# Reading a minibinder interface with DNA polymerase V

We start with a helical minibinder of 83 residues, set against a sequence from bacterial DNA polymerase V that may represent a single domain.

Target: MPRRYEIDAAWRAAITREQDGRQTVTTAAFVRELHKFNWHWTPRQANQWIETYVTVFRDVSPSEGENRTFQLFNPNGGR

Starting design: SSDVERLVELLRSGNYSDFFWTVFDLLLERAGRDRRLFRRALSRMRREVERRLGGDPELREDARDLFDFAADFYDPVLRREES

Predicted complex (target, then binder):
Amino acid sequence: MPRRYEIDAAWRAAITREQDGRQTVTTAAFVRELHKFNWHWTPRQANQWIETYVTVFRDVSPSEGENRTFQLFNPNGGR
Amino acid sequence: SSDVERLVELLRSGNYSDFFWTVFDLLLERAGRDRRLFRRALSRMRREVERRLGGDPELREDARDLFDFAADFYDPVLRREES
């Protein structure tokens, strides 16, 4: 019955492994995965959750807007 | 027409998303960054909703979990004031 695990599962399902090994999540992908669990968050609400709980990803978005791109921190300097 | 009646209706209809964000918005509105007001507002809201759910243990547990989740989500705002 813990409904929180669905949010974490959606986050993990939204992770994309790029060809260069980077792991990224976009806000849109996270929102899309949340919908599969009947969590109907707006991008703004999703970004609030990400900013609150996701400490090992950083925002690497190239421009302004609510569809952010978050990348798993890589201490070896990979982008 | 109270906020409590709305929260109960959202929970009974299975609308966890709107329940969660309604609780979050109400806590922000009533308490801002004040830890004591936050704790009082949360406690009062929780009691009022649970009272309306009566003897339905499943809905009461769901409400408890969602209130805990909303409070944990709100907590970083409170922690910024402490650092």

The binder meets the target with its second and fourth helices. From helix 2, Tyr16 leans on the target's Arg3, Ser17 hydrogen-bonds to the backbone of His40, and Phe20 and Trp21 both meet Trp41. From helix 4, Phe69 rests against the target's Arg4, Ile7 and Trp39, while Phe73 covers Gln48, Trp49, Thr52 and Tyr53. The binder's Asp62 and Asp72 form salt bridges with Arg3 and Arg4, respectively.

All the structures here are computer models, and every effect on binding is predicted from them, not measured. Each mutant is made from the best design so far, which we call the reference, and compared with it.

## 1. D65E

Lengthening Asp65 to glutamate, in helix 4, is predicted to strengthen binding greatly. The aspartate only grazes the target's Met1, and the glutamate just brushes Pro2 and Arg4. Elsewhere, the binder's Asp62 picks up Pro2, and its Arg80 forms a salt bridge with the target's Glu51. The benefit may come from this wider adjustment, or from glutamate's greater liking for helices. This mutant becomes the reference.

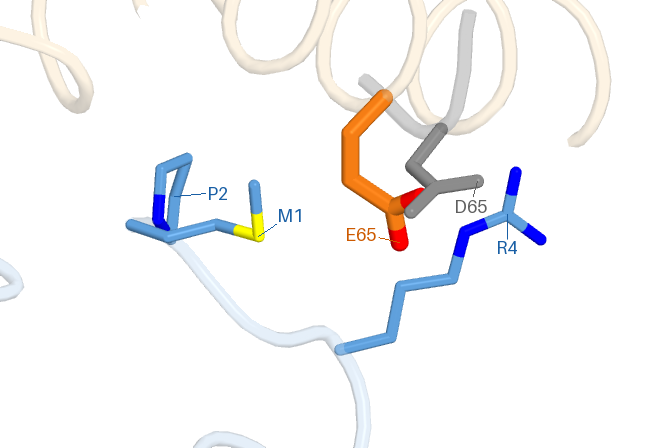
D65E beside the target's Met1, Pro2 and Arg4, with the old side chain in gray, the new one in orange and target residues in blue. The close-ups each come from a single predicted structure, whose polar contacts are dashed; the discussion ignores those that don't recur across predictions.

## 2. W21F

With phenylalanine replacing Trp21 in helix 2, the mutation is predicted to weaken binding sharply. The tryptophan spans the target's Trp41, Gln45 and Gln48, whereas the mutant finds no reliable placement on the target. An aromatic ring alone is apparently not enough, and we keep tryptophan.

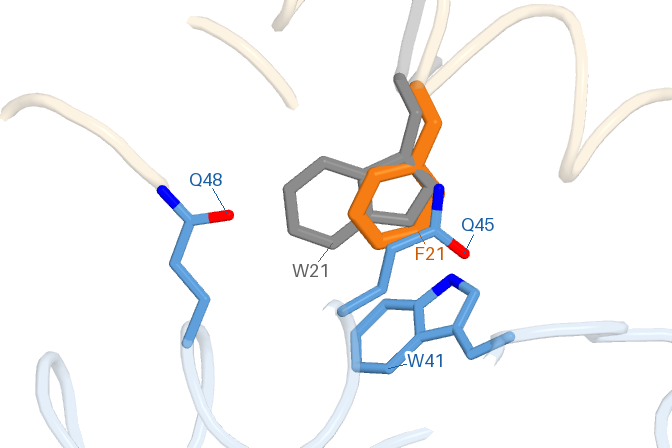
W21F with the target's Trp41, Gln45 and Gln48.

## 3. W21I

Isoleucine at the same position is predicted to diminish binding severely. Again the model cannot settle how the proteins meet. A compact, branched side chain is hydrophobic, but probably cannot replace the flat surface that tryptophan lays across the target's Trp41 and the nearby glutamines.

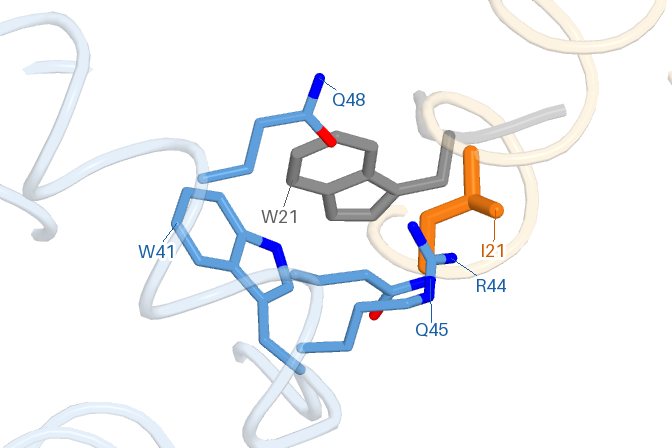
W21I, overlaid on the earlier design's pose, with the target's Trp41, Arg44, Gln45 and Gln48.

## 4. D18S

Changing Asp18 to serine in helix 2 is predicted to weaken binding. Neither side chain keeps up a contact with the target, so the interface offers no direct explanation. The negative charge might help stabilize the helix or complement the target's arginines from a distance. Aspartate stays.

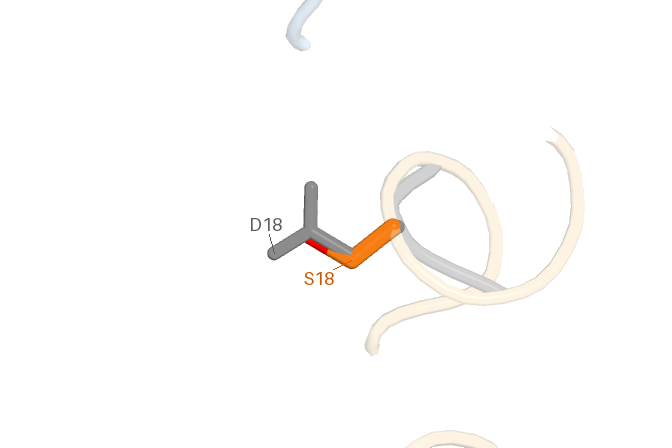
D18S, with no target residue near enough to draw.

## 5. P76A

Swapping Pro76 for alanine in helix 4 is predicted to boost binding substantially. In the reference, proline lies against the target's Tyr53, and alanine does the same. The binder even gives up Asp72's backbone hydrogen bond to Tyr53 and Arg80's salt bridge to Glu51, so the contacts do not explain the gain. A likely cause is the helix itself, which proline disrupts and alanine supports. The new reference carries D65E and P76A.

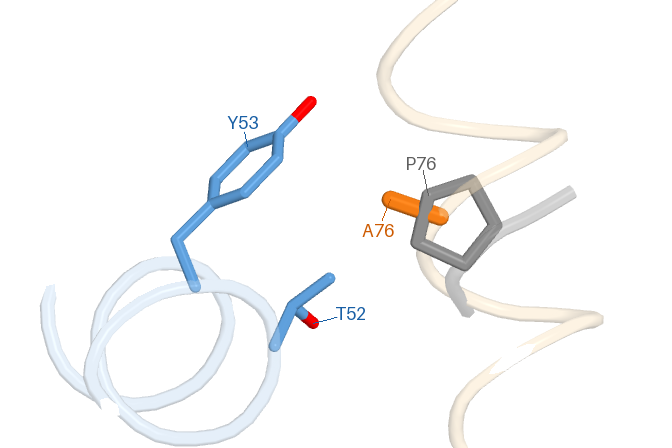
P76A next to the target's Thr52 and Tyr53.

## 6. F73Q

Glutamine in place of Phe73 is predicted to weaken binding drastically. This helix 4 ring sits among the target's Gln48, Trp49, Thr52 and Tyr53, and without it no dependable complex emerges. A flexible, polar side chain seems a poor partner for a patch lined with aromatic rings, so phenylalanine remains.

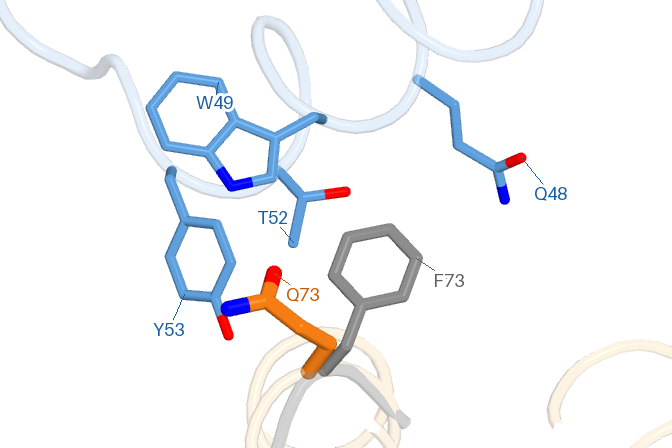
F73Q, superimposed on the earlier design's pose, with the target's Gln48, Trp49, Thr52 and Tyr53.

## 7. Y16L

Turning Tyr16 into leucine, in helix 2, is predicted to diminish binding. The reference's tyrosine touches the target's Met1 and Pro2, while leucine meets Arg3 instead. The binder's Asp72 gains contact with Arg4, but Asp62 leaves Met1 and Phe69 leaves Trp41. Leucine's particular shape may fit this corner less well, and we keep tyrosine.

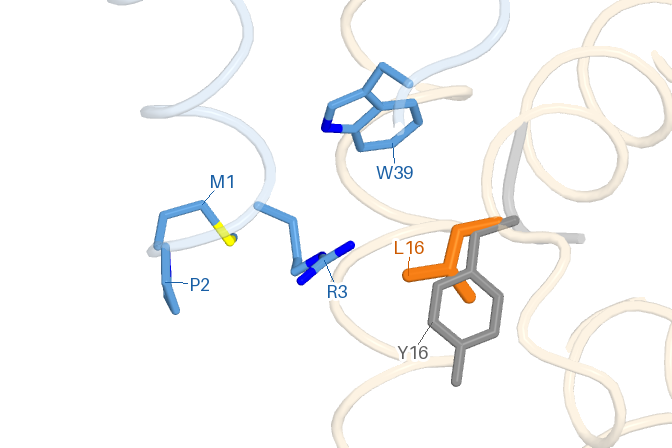
Y16L with the target's Met1, Pro2, Arg3 and Trp39.

## 8. F20Y

Adding a hydroxyl to Phe20, making it tyrosine, is predicted to weaken binding. Either ring reaches from helix 2 to the target's Trp41, but in the mutant the binder's Phe69 loses touch with that same tryptophan. Perhaps the polar group unsettles this aromatic cluster. The reference is unchanged.

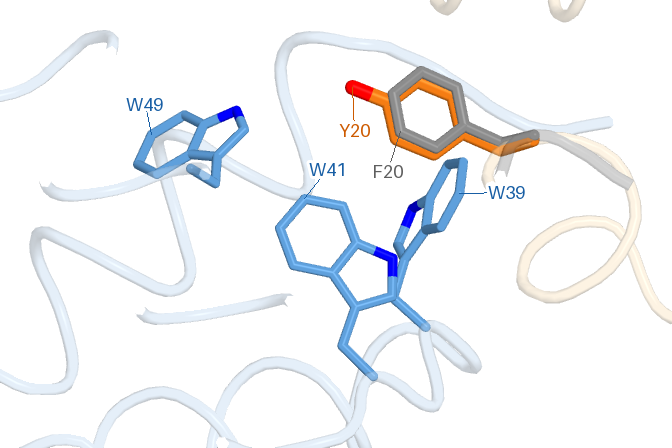
F20Y near the target's Trp39, Trp41 and Trp49.

## 9. A76S

When Ala76 becomes serine, the mutation is predicted to diminish binding. Contact with the target's Tyr53 persists, and the binder's Phe73 adds a backbone hydrogen bond to it. An extra hydrogen bond, then, need not mean a better design. Serine, like proline, favors a helix less than alanine does, which could account for both results here. Alanine stays.

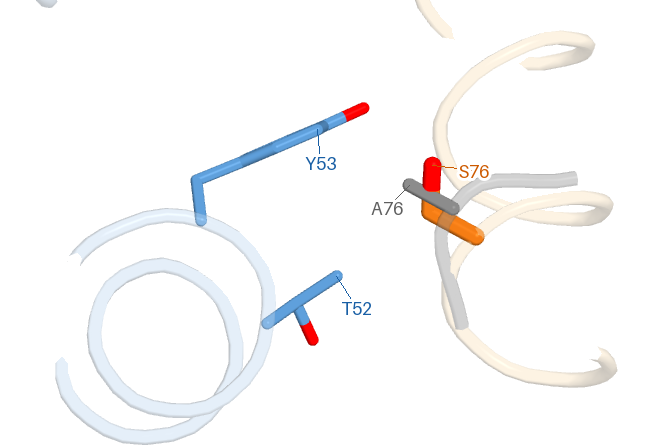
A76S beside the target's Thr52 and Tyr53.

## 10. F69D

Putting aspartate at Phe69, in helix 4, is predicted to weaken binding heavily. The ring nestles against the target's Arg4, Ile7, Trp39 and Trp41, while aspartate reaches only Met1. The binder's Ser17 gains Trp39, but Trp21 loses Gln48 and Asp62 loses Met1. Even with an arginine nearby, a short acidic group appears unable to fill this largely hydrophobic site, and the mutation is dropped.

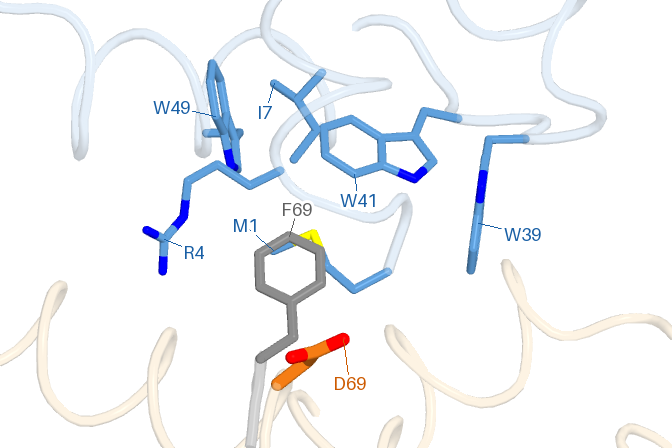
F69D among the target's Met1, Arg4, Ile7, Trp39, Trp41 and Trp49.

## 11. V77N

Exchanging Val77 for asparagine in helix 4 is predicted to leave binding essentially unchanged. Valine rests on the target's Thr52, and asparagine hydrogen-bonds to it. The binder's Phe73 also gains a backbone hydrogen bond to Tyr53. Threonine has both a methyl and a hydroxyl, which may be why either partner serves. With no clear gain, we retain valine.

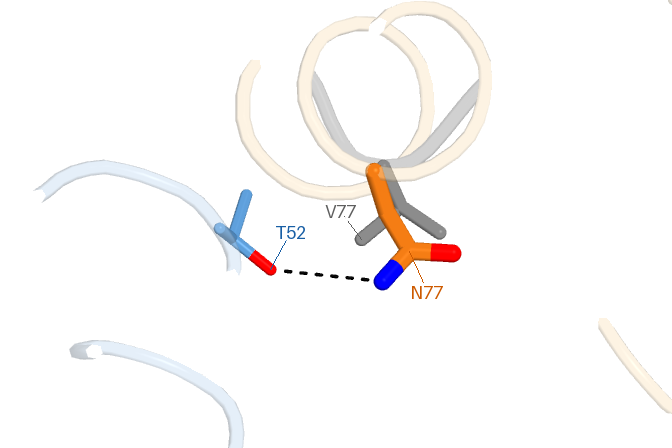
V77N with the target's Thr52.

## 12. L11A

Trimming Leu11 to alanine, in helix 1, is predicted to diminish binding. Neither residue has a lasting contact with the target, yet the binder's Asp62 slips off Met1 and Phe69 off Trp41. Leucine may help brace the helices that do make contact, so the effect could travel through the fold. It stays in place.

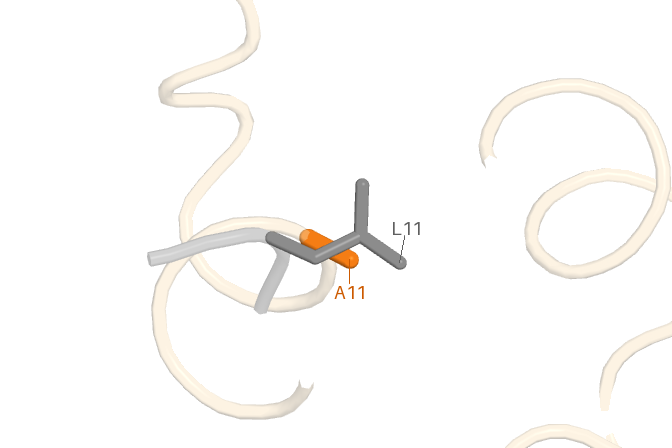
L11A, which lies too far from the target for any of its residues to appear.

## 13. W21L

Leucine at the binder's Trp21 is predicted to weaken binding by a wide margin. The contacts with the target's Trp41, Gln45 and Gln48 give way to an uncertain arrangement. Phenylalanine, isoleucine and leucine are all smaller than tryptophan, which suggests that this site needs its broad double ring.

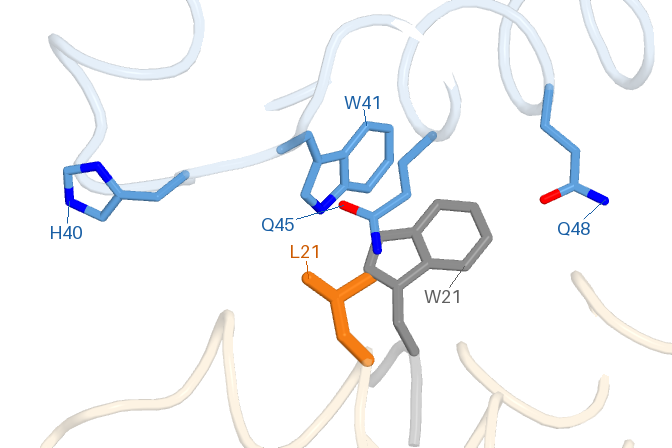
W21L with the target's His40, Trp41, Gln45 and Gln48.

## 14. Y16I

Isoleucine in place of Tyr16 is predicted to make little difference to binding. It trades the target's Met1 and Pro2 for Arg3 and Trp39. The binder's Phe20 also gains Trp39, while Asp62 loses Met1. These new contacts with Trp39, which the leucine mutant does not gain, may compensate for the missing ring. The reference keeps tyrosine.

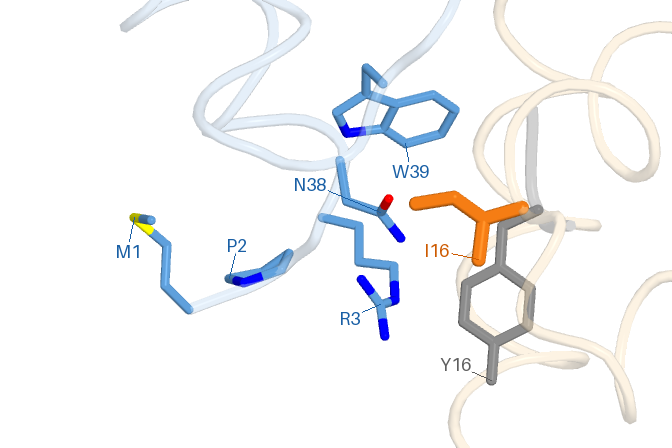
Y16I alongside the target's Met1, Pro2, Arg3, Asn38 and Trp39.

## 15. F69S

Shrinking Phe69 to serine is predicted to diminish binding steeply. With no ring against the target's Arg4, Ile7, Trp39 and Trp41, the model finds no convincing way to seat the binder. Serine is uncharged, so the trouble it shares with aspartate is probably the loss of hydrophobic bulk. Phenylalanine is retained.

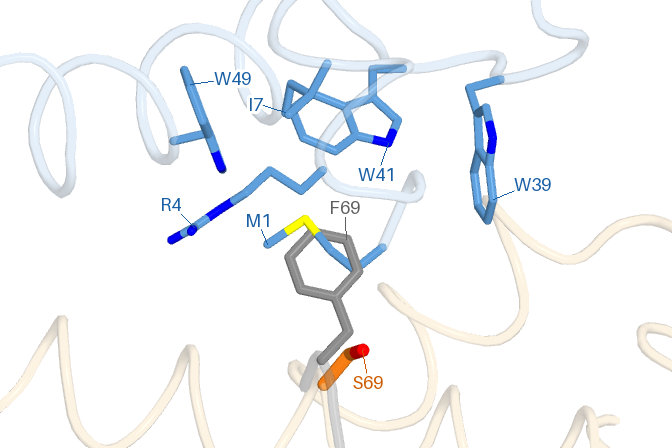
F69S with the target's Met1, Arg4, Ile7, Trp39, Trp41 and Trp49.

## 16. S17I

Replacing Ser17 with isoleucine, in helix 2, is predicted to weaken binding greatly. Serine tucks against the target's His40 and hydrogen-bonds to its backbone, whereas the mutant's placement is unresolved. Isoleucine has no hydroxyl and may also crowd the loop, and this one mutant cannot separate those effects. We keep serine.

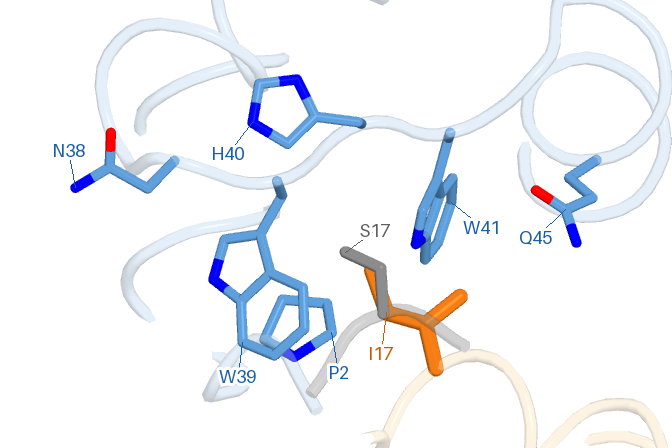
S17I near the target's Asn38, Trp39, His40 and Trp41.

## 17. D62W

Tryptophan at Asp62, in helix 4, is predicted to hold binding about level. The reference's aspartate touches the target's Met1, and tryptophan extends that contact to Pro2. Added bulk alone seems to buy little against this N-terminal loop, so the mutation is not carried forward.

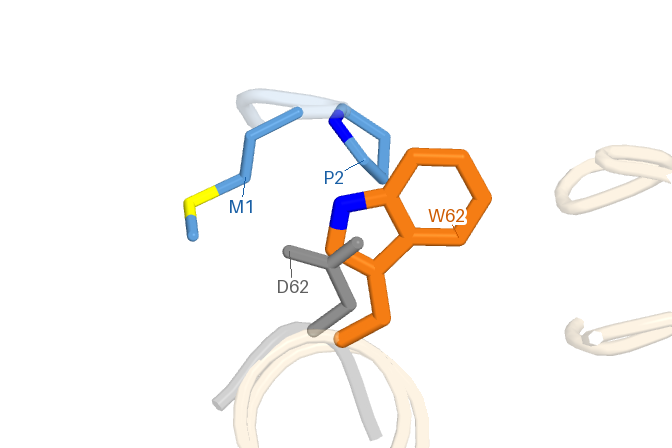
D62W beside the target's Met1 and Pro2.

## 18. D62Y

Tyrosine at Asp62 is predicted to strengthen binding. Where aspartate meets only the target's Met1, tyrosine lies along Met1, Pro2 and Arg3 and hydrogen-bonds to the backbone of Pro2. The binder's Asp72 also gains contact with Arg4. Tryptophan shows neither that hydrogen bond nor the reach to Arg3, so these may be what sets tyrosine apart. This mutant becomes the reference.

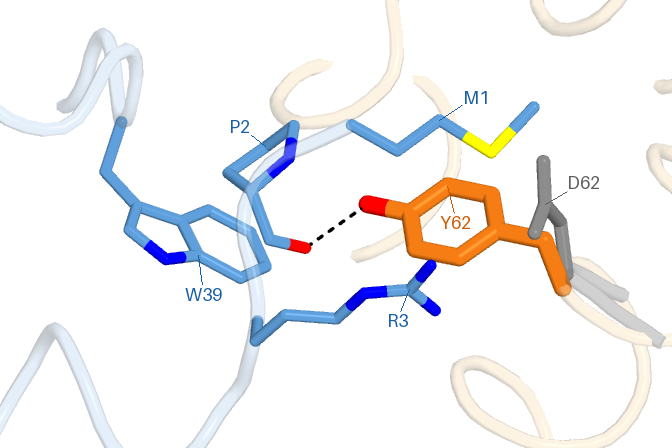
D62Y with the target's Met1, Pro2, Arg3 and Trp39.

## What this target asks of a binder

The best design overall combines D65E, P76A and D62Y, and is predicted to bind far more strongly than the starting design.

Final design: SSDVERLVELLRSGNYSDFFWTVFDLLLERAGRDRRLFRRALSRMRREVERRLGGDPELREYARELFDFAADFYDAVLRREES

Its interface is modelled with confidence. Here the binder's Glu65 forms a salt bridge with the target's Arg3, Asp72 forms one with Arg4, and Arg80 hydrogen-bonds to the backbone of Glu51.

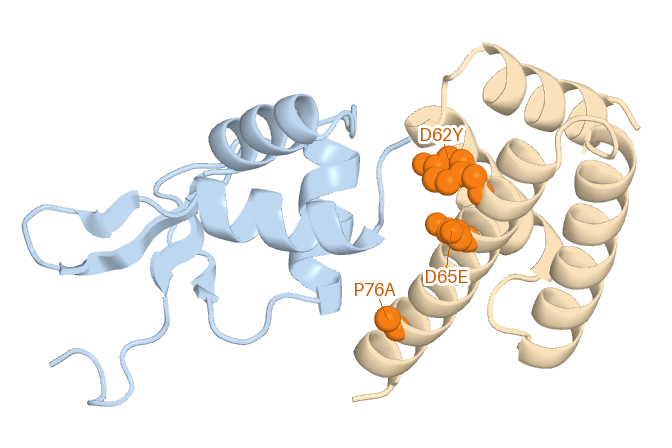
The final complex, with the target in pale blue, the binder in pale orange and the side chains that differ from the start as orange spheres.

The predictions favor a binder built around large aromatic side chains: Trp21 across the target's Trp41, Gln45 and Gln48, Phe69 against Arg4, Ile7 and Trp39, and Phe73 against Trp49 and Tyr53. Beside them, they favor a small hydrogen-bonding serine at binder position 17, facing the target's His40 loop. Toward the target's N-terminus, the preferred residues are tyrosine at 62, offering a ring and a hydrogen bond, and glutamate at 65. At 76, small, helix-friendly alanine comes out ahead of proline and serine.

There is some room to vary, since position 16 accepts isoleucine, though leucine fares worse, and position 77 accepts valine or asparagine. The predictions argue most strongly against smaller side chains at 21, polar ones at 69 or 73, and isoleucine at 17. They also discourage adding a hydroxyl to Phe20, and they favor keeping Leu11 and Asp18, even though neither holds onto the target directly.